# Designing a minibinder against a Parapedobacter DUF3037 protein

The binder covers a surface of this DUF3037 domain-containing protein formed by a helical face and neighboring loops, where nonpolar side chains lie among polar and charged ones. All structures and outcomes described here are computed, and none has been measured.

Target sequence: MNAKTYNHALLQYRHSQALGEVMNIGLIAYFPTHRQLAFLYPENLNRLRFAYNIIPEKTIRGYFSVFSKRVEEFNANPGLFPKGKIDESFQRFVENEFLPADSSALQFGQYCTSVLYTDDIEHIKAQLYNQYLSVFQH

Starting binder, 80 residues: MREKLEELREEYEEAKNEKELKEVFRKVENLAFDYFDGSENYEEAKEEIVEIKRKAKNTKEKIEKLMELIEKYLEEDEAQ

Here is the predicted structure of the unmutated complex.
């Protein structure tokens, strides 16, 4: 298949090591055609608070802030990220520059490659948000 | 704060496997974000915490470096 593609992965929260469940709380995406990185996260964490009662909200929001800033830095000057070249491996890049795979409560997972249906990446970001993150807005 | 840090240091010394070490790390991480929230150094501290996770070789190193970071800022606060 010769279609253009983009990459994405979910930021997942594991409430305890004993639980076999994770909840999606964010999403990172890379669009090679546009050389643009994006990090998406919900405005509030109500669904997480309803599921678990007590959550490390300051930790979670701290990571949202750092990841958002890092995306801005990448998009402004990609040459400052020579380690873990993103075009060679999206997963390795995310693990090197954002969050290693052996993280305790937060980890990126469910790495996917999807077909670029449109050059309008703002539309794609909206669809990814709706598919994976919109439940937090209710 | 110093009391909670010492309690976690004891848990660290008692941890016997990777699962227990990861539990200690998540507690130390939460303590760090709780401590730095609202501080004058918050923006810098957030980046330092994430850098420790990125660069550390293993879970023990993550715990040790993060405890050292908290201790560094505690000493600076107490010196003022």
């Amino acid at each position: 298949m010769n279609a253009k593609t983009y990459n994405h992965a979910l930021l997942q929260y594991r409430h305890s090591q004993a639980l076999g469940e994770v909840m999606n709380i964010g999403l990172i995406a890379y669009f090679p055609t546009h050389r643009q990185l994006a990090f998406l996260y919900p405005e509030n964490l109500n669904r997480l608070r309803f599921a678990y009662n007590i959550i490390p909200e300051k930790t979670i929001r701290g990571y949202f802030s750092v990841f958002s800033k890092r995306v801005e830095e990448f998009n402004a000057n990609p040459g400052l990220f020579p380690k873990g070249k993103i075009d060679e491996s999206f997963q390795r890049f995310v693990e090197n520059e954002f969050l290693p795979a052996d993280s305790s409560a937060l980890q990126f997972g469910q790495y996917c490659t999807s077909v670029l249906y449109t050059d309008d990446i703002e539309h794609i970001k909206a669809q990814l948000y709706n598919q994976y993150l919109s439940v937090f807005q209710h | 704060m110093r009391e909670k840090l010492e309690e976690l240091r004891e848990e660290y010394e008692e941890a016997k496997n990777e699962k227990e070490l990861k539990e200690v790390f998540r507690k130390v991480e939460n303590l760090a974000f709780d401590y730095f929230d609202g501080s004058e150094n918050y923006e810098e501290a957030k980046e330092e915490i994430v850098e420790i996770k990125r660069k550390a070789k293993n879970t023990k190193e993550k715990i040790e470096k993060l405890m050292e970071l908290i201790e560094k800022y505690l000493e600076e606060d107490e010196a003022q």

The binder meets the target mainly through its second and third helices. Each variant is made from the incumbent, the best design so far, and compared with it. Mutations are always in the binder.

## 1. Val50Ser

Val50Ser scores far below the starting design. In helix 3, valine packs against the target's Tyr63 and Val66, while the serine variant cannot be docked with confidence. A small polar side chain probably leaves this nonpolar patch poorly covered.

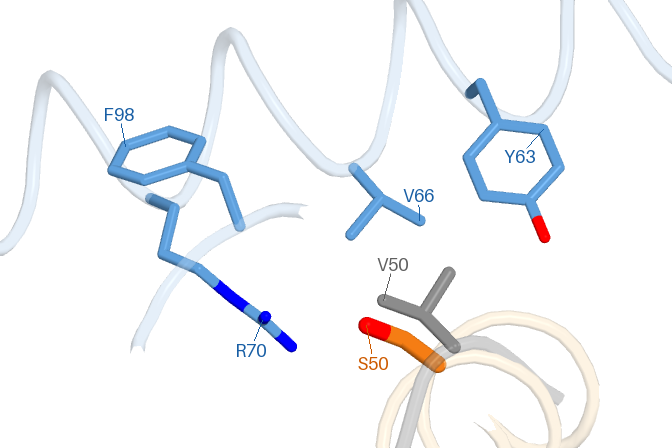
Val50Ser overlaid on the earlier pose, with the old side chain gray, the new one orange, and target Tyr63, Val66, Arg70 and Phe98 blue. Throughout, dashed lines are the polar contacts of just the one model drawn; the text counts only contacts that most of the models share.

## 2. Lys22Arg

Lys22Arg is a better predicted binder and becomes the incumbent. The helix 2 lysine only grazes the target's Asp102 and Ser104, whereas arginine packs against and hydrogen-bonds to target Ser103. This closer loop contact plausibly outweighs losses elsewhere, including the salt bridge from binder Glu47 to target Arg70.

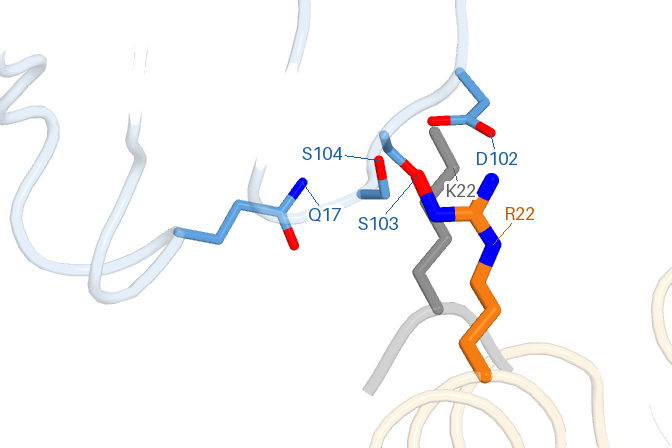
Lys22Arg with target Gln17, Asp102, Ser103 and Ser104.

## 3. Arg22Thr

Arg22Thr scores about level with the incumbent, so arginine stays. Threonine preserves the packing and hydrogen bond with target Ser103 and also touches target Gln17. Contact with Ser103 seems to matter more here than length or charge.

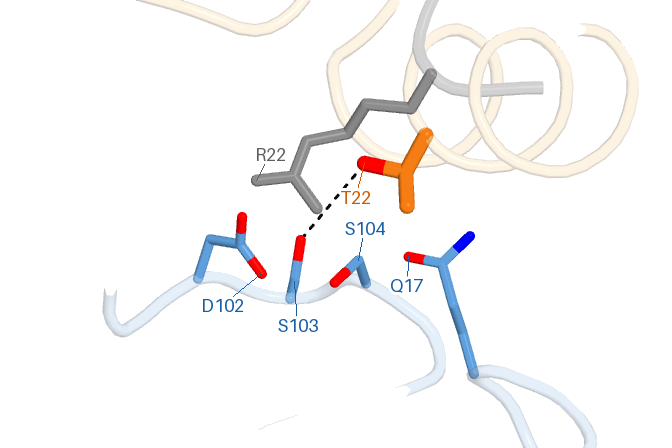
Arg22Thr with target Gln17, Asp102, Ser103 and Ser104.

## 4. Phe33Tyr

With Phe33Tyr, the modelled interaction gets weaker, and the mutation is dropped. Both rings pack from helix 2 against the target's Lys58, Thr59, Gly62 and Tyr63, so the contacts do not explain the loss. The added hydroxyl may be shedding water without finding a partner.

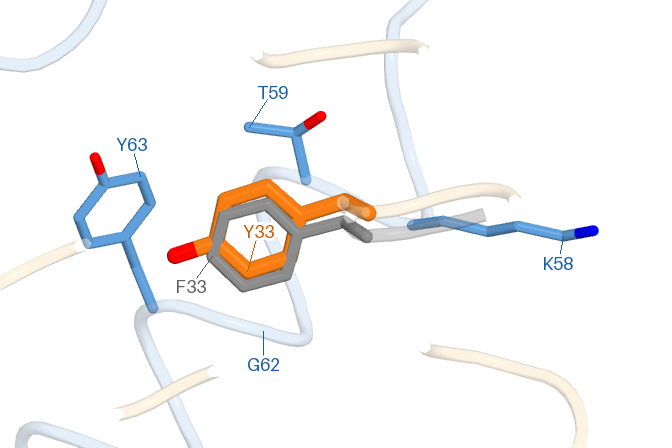
Phe33Tyr with target Lys58, Thr59, Gly62 and Tyr63.

## 5. Lys53His

Lys53His is predicted to bind far more tightly and is carried forward. The helix 3 lysine packs on target Leu99 and hydrogen-bonds to Ser104. Histidine instead hydrogen-bonds to the target's Tyr63 and Asp102 while packing on both Leu99 and Pro100. Its compact ring offers polar edges and a flat face, which apparently suits this mixed site.

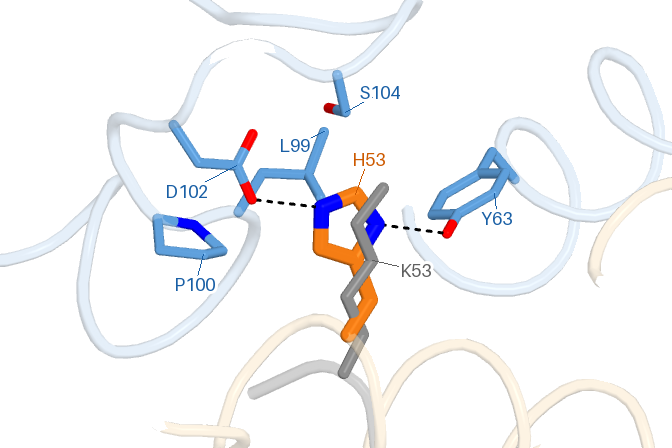
Lys53His with target Tyr63, Leu99, Pro100, Asp102 and Ser104.

## 6. Arg54His

Arg54His is a much poorer predicted binder and is discarded. In helix 3, arginine packs on the target's Asn96, Glu97 and Phe98 and hydrogen-bonds to the Asn96 backbone. Histidine keeps that bond and gains contacts with target Glu95 and Pro100, but loses Phe98. Arginine's reach and positive charge near Glu97 may be what is missed.

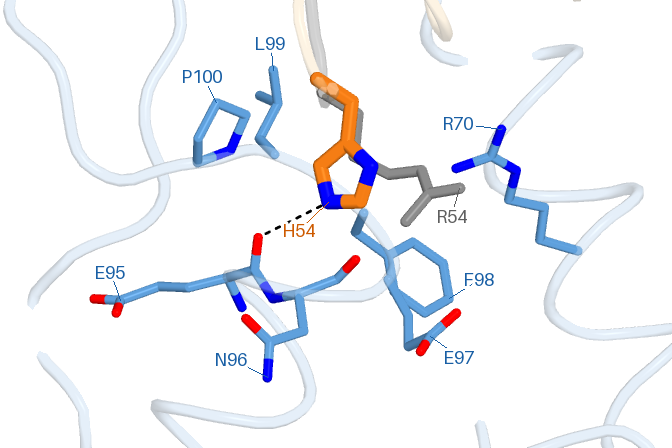
Arg54His with target Arg70 and the stretch from Glu95 to Pro100.

## 7. His53Arg

His53Arg scores below the incumbent, which keeps histidine. Arginine retains the contacts with target Tyr63, Leu99 and Pro100, forms a salt bridge with Asp102, and adds hydrogen bonds to Ser104 and the Leu106 backbone. These gains do not account for the result. Ordering a long, flexible chain may be costly, and binder Arg54 also leaves target Phe98.

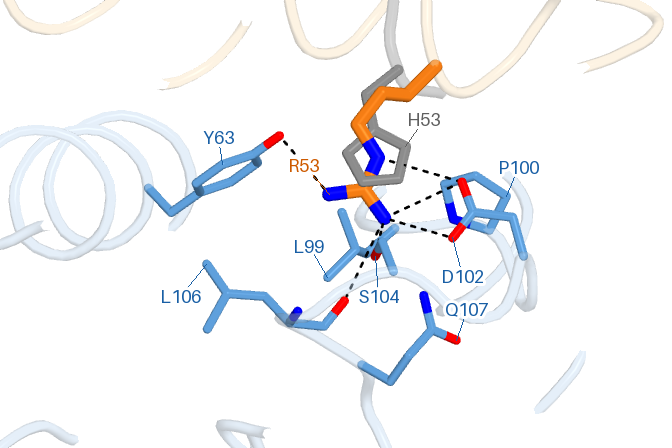
His53Arg with target Tyr63, Leu99, Pro100, Asp102, Ser104 and Leu106.

## 8. His53Leu

His53Leu is predicted to destabilize the complex and is set aside. Leucine packs on the target's Tyr63 and Leu99, but it loses Pro100 and cannot make histidine's hydrogen bonds. Nonpolar packing alone appears insufficient here.

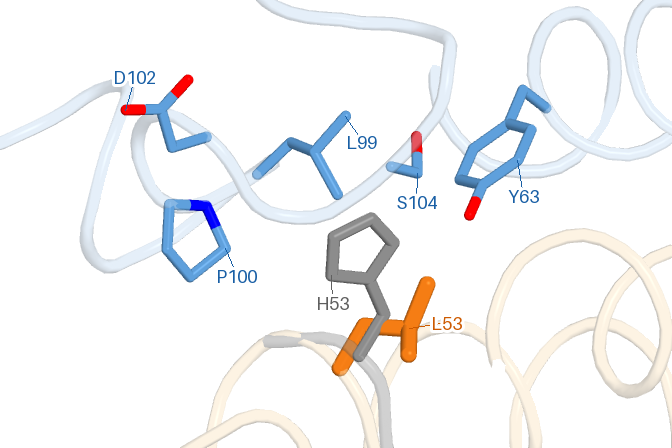
His53Leu with target Tyr63, Leu99, Pro100, Asp102 and Ser104.

## 9. Glu29Leu

Glu29Leu is predicted to stabilize the complex, making it the new incumbent. The helix 2 glutamate packs on target Thr59 and Tyr63 and hydrogen-bonds to the tyrosine. Leucine keeps only the packing, and binder His53 now also rests against Tyr63. Avoiding a partly buried charge is probably worth more than the lost hydrogen bond.

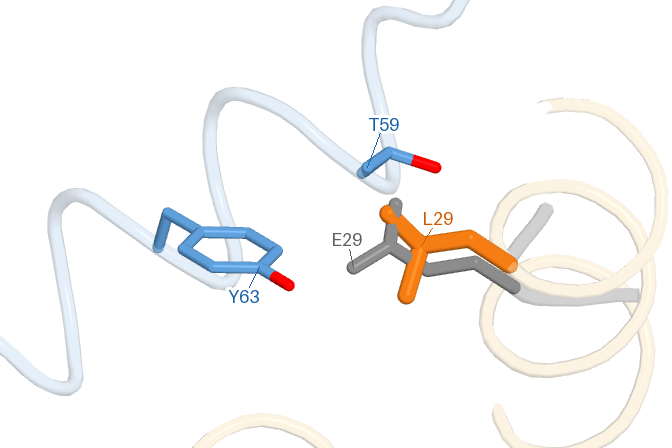
Glu29Leu with target Thr59 and Tyr63.

## 10. His53Gln

The modelled interaction gets much weaker with His53Gln, so histidine remains. Glutamine still hydrogen-bonds to target Tyr63 and packs on Leu99 and Pro100, but loses the Asp102 bond and the packing on Tyr63. A flexible amide seems to copy only part of what the ring does.

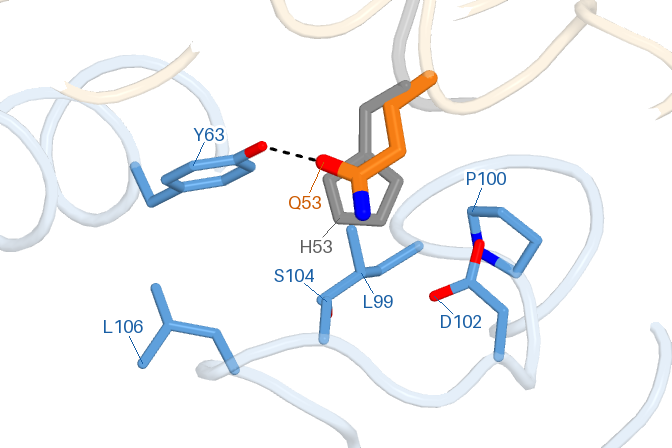
His53Gln with target Tyr63, Leu99, Pro100 and Asp102.

## 11. Phe33His

Phe33His scores far below the incumbent and is rejected. Phenylalanine's packing across the target helix, from Lys58 to Tyr63, gives way to an uncertain binding mode. As with tyrosine, a more polar ring appears ill suited to this surface.

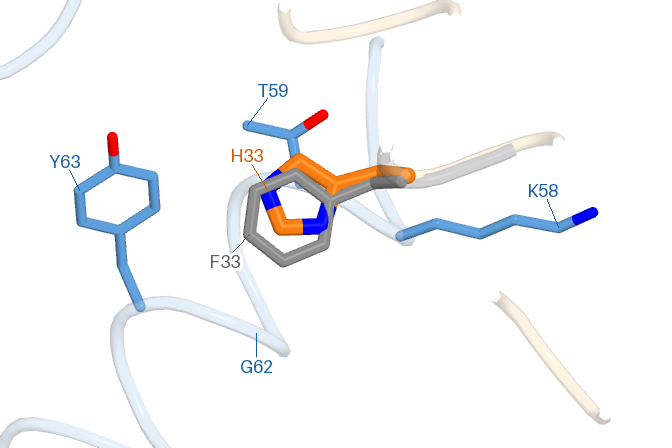
Phe33His overlaid on the earlier pose, with target Lys58, Thr59, Gly62 and Tyr63.

## 12. Leu29Arg

Leu29Arg is a far poorer predicted binder, and leucine is kept. No reliable placement emerges for the variant. A long, charged side chain is presumably hard to accommodate where leucine lies against the target's Thr59 and Tyr63.

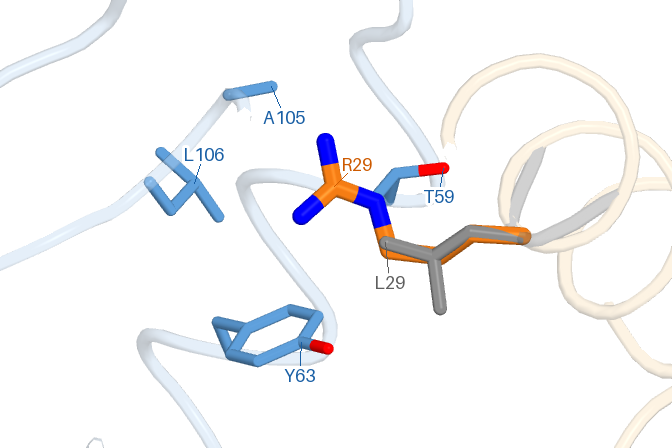
Leu29Arg overlaid on the earlier pose, with target Thr59, Tyr63, Ala105 and Leu106.

## 13. Arg54Trp

Arg54Trp is predicted to bind much more weakly and is not retained. Tryptophan matches arginine's backbone hydrogen bond and its packing on target Asn96, Glu97 and Phe98, but cannot form the Glu97 salt bridge present in this incumbent. Together with the histidine result, this suggests a need for a long, positive side chain, despite target Arg70 nearby.

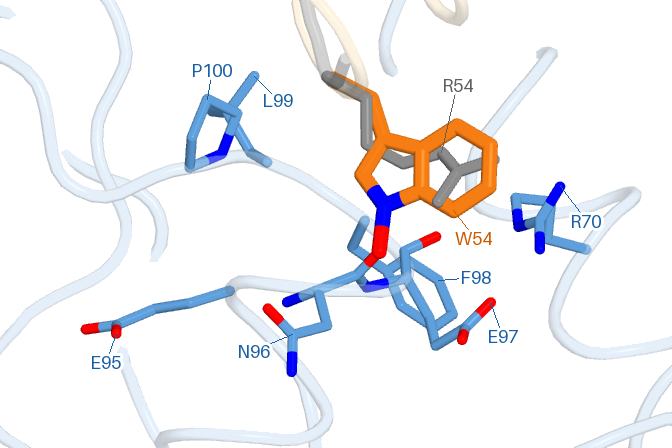
Arg54Trp with target Arg70, Asn96, Glu97 and Phe98.

## 14. Phe33Tyr

Phe33Tyr, now in a binder carrying His53 and Leu29, scores far below the incumbent and is dropped. Earlier, tyrosine kept phenylalanine's contacts on the target helix, but here the model cannot settle on a complex. The size of a mutation's effect can evidently depend on its background.

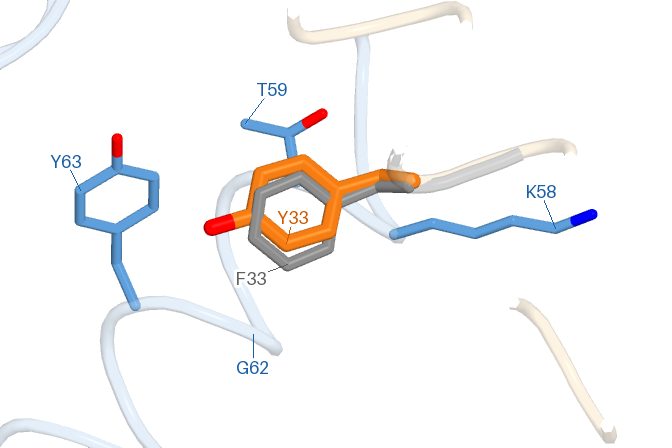
Phe33Tyr overlaid on the earlier pose, with target Lys58, Thr59, Gly62 and Tyr63.

## 15. Asp34Ala

Asp34Ala is predicted to destabilize the complex severely, so aspartate stays. Either residue, in helix 2, only skims the target's Lys58, leaving the result unexplained by contacts. Aspartate may attract the lysine at a distance.

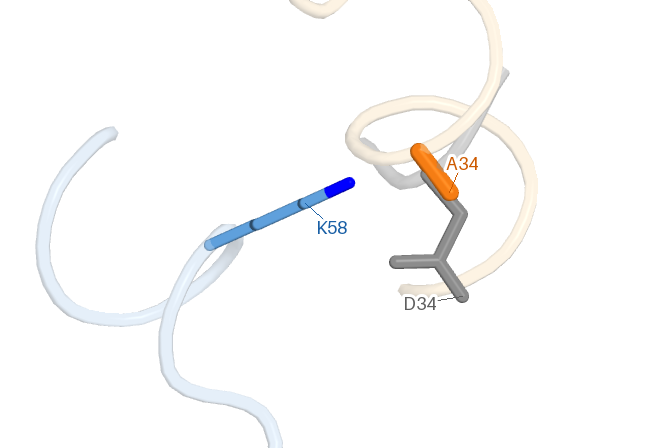
Asp34Ala with target Lys58.

## 16. Leu29Asp

Leu29Asp makes the modelled interaction much weaker and is discarded. Aspartate leaves target Thr59 and Tyr63 for Ser104 and the Ala105 backbone, while binder His53 loses its packing on target Tyr63 and its bond to Asp102. The short, charged side chain seems to unsettle the surrounding interface.

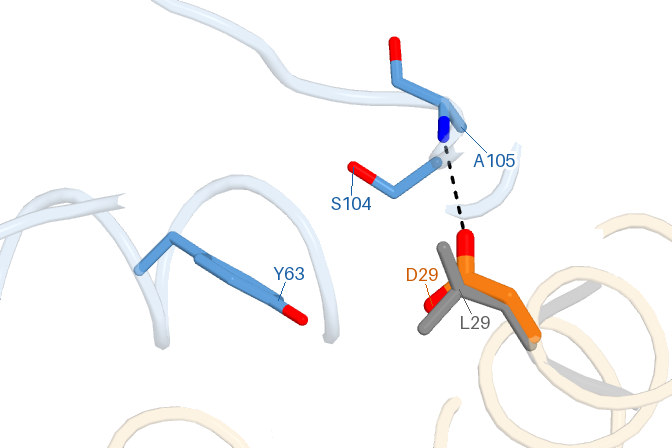
Leu29Asp with the old binder overlaid on the new pose, showing target Tyr63, Ser104 and Ala105.

## 17. Lys19Arg

Lys19Arg leaves predicted binding essentially unchanged, and the incumbent stands. Both side chains in helix 2 merely brush target Gln17, consistent with a peripheral position that tolerates this conservative exchange.

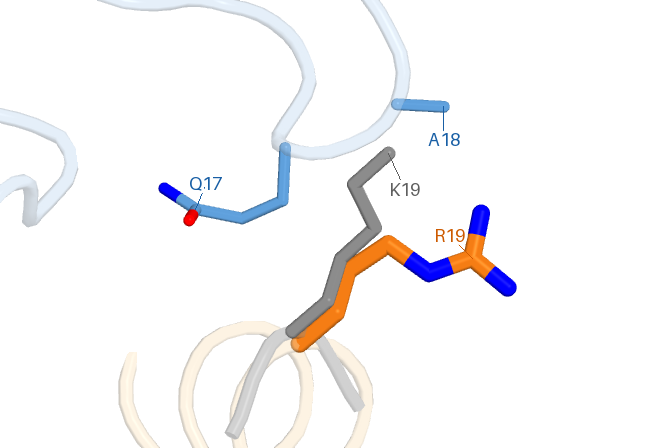
Lys19Arg with target Gln17 and Ala18.

## 18. Lys46Tyr

Lys46Tyr scores far below the incumbent and is rejected. The helix 3 lysine packs against and hydrogen-bonds to target Ser65, whereas the tyrosine variant has no dependable docked structure. A broad, rigid ring may not fit where a slender chain does.

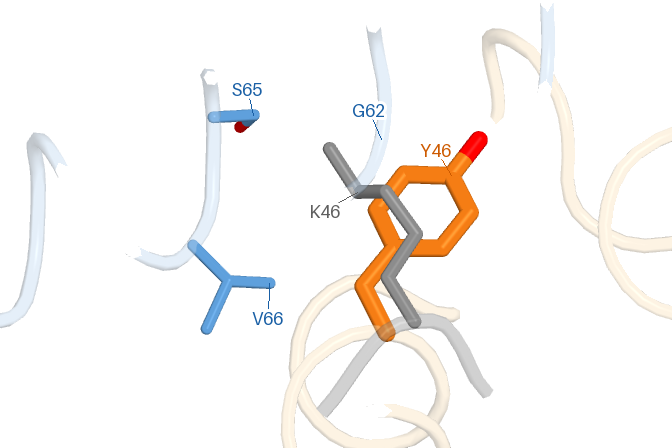
Lys46Tyr with target Gly62, Ser65 and Val66.

## 19. His53Glu

His53Glu is predicted to bind far more weakly, and histidine is retained. Glutamate keeps a hydrogen bond to target Tyr63 and packing on Leu99, but loses Pro100, Asp102 and the packing on Tyr63. Besides lacking the ring, it may be repelled by Asp102.

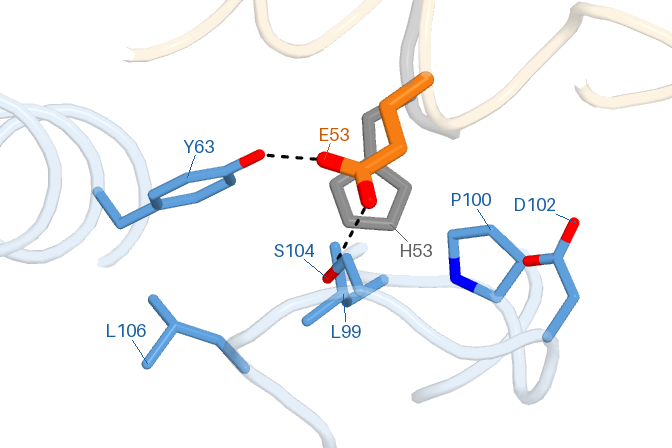
His53Glu with target Tyr63, Leu99, Pro100 and Asp102.

## The resulting design

The best design is Lys22Arg + Glu29Leu + Lys53His. It scores far above the starting binder, and its interface is predicted with confidence.

Final sequence: MREKLEELREEYEEAKNEKELREVFRKVLNLAFDYFDGSENYEEAKEEIVEIHRKAKNTKEKIEKLMELIEKYLEEDEAQ

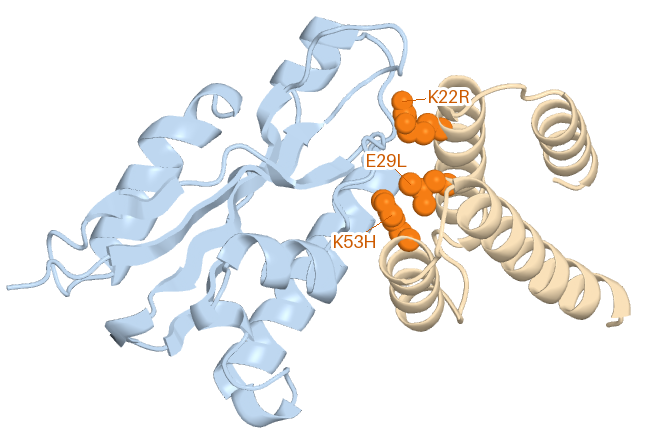
The whole final complex, with the target pale blue, the binder pale orange, and the side chains changed from the start as orange spheres.

## What this target wants

The predictions favor nonpolar cover for the target helix around Tyr63, supplied by binder Leu29, Phe33 and Val50. They disfavor charge at position 29, a more polar ring at 33, and serine at 50.

Beside that patch, they favor histidine at binder position 53, linking the target's Tyr63 to Leu99, Pro100 and Asp102. Lysine, arginine, leucine, glutamine and glutamate all score below it. At position 54, arginine near target Glu97 is strongly preferred to histidine or tryptophan.

At the rim, binder position 22 does better when it engages target Ser103, through either arginine or threonine, while position 19 accepts lysine or arginine. The predictions also favor keeping binder Lys46 against target Ser65, avoiding tyrosine there, and retaining binder Asp34 near target Lys58, even though it makes little direct contact.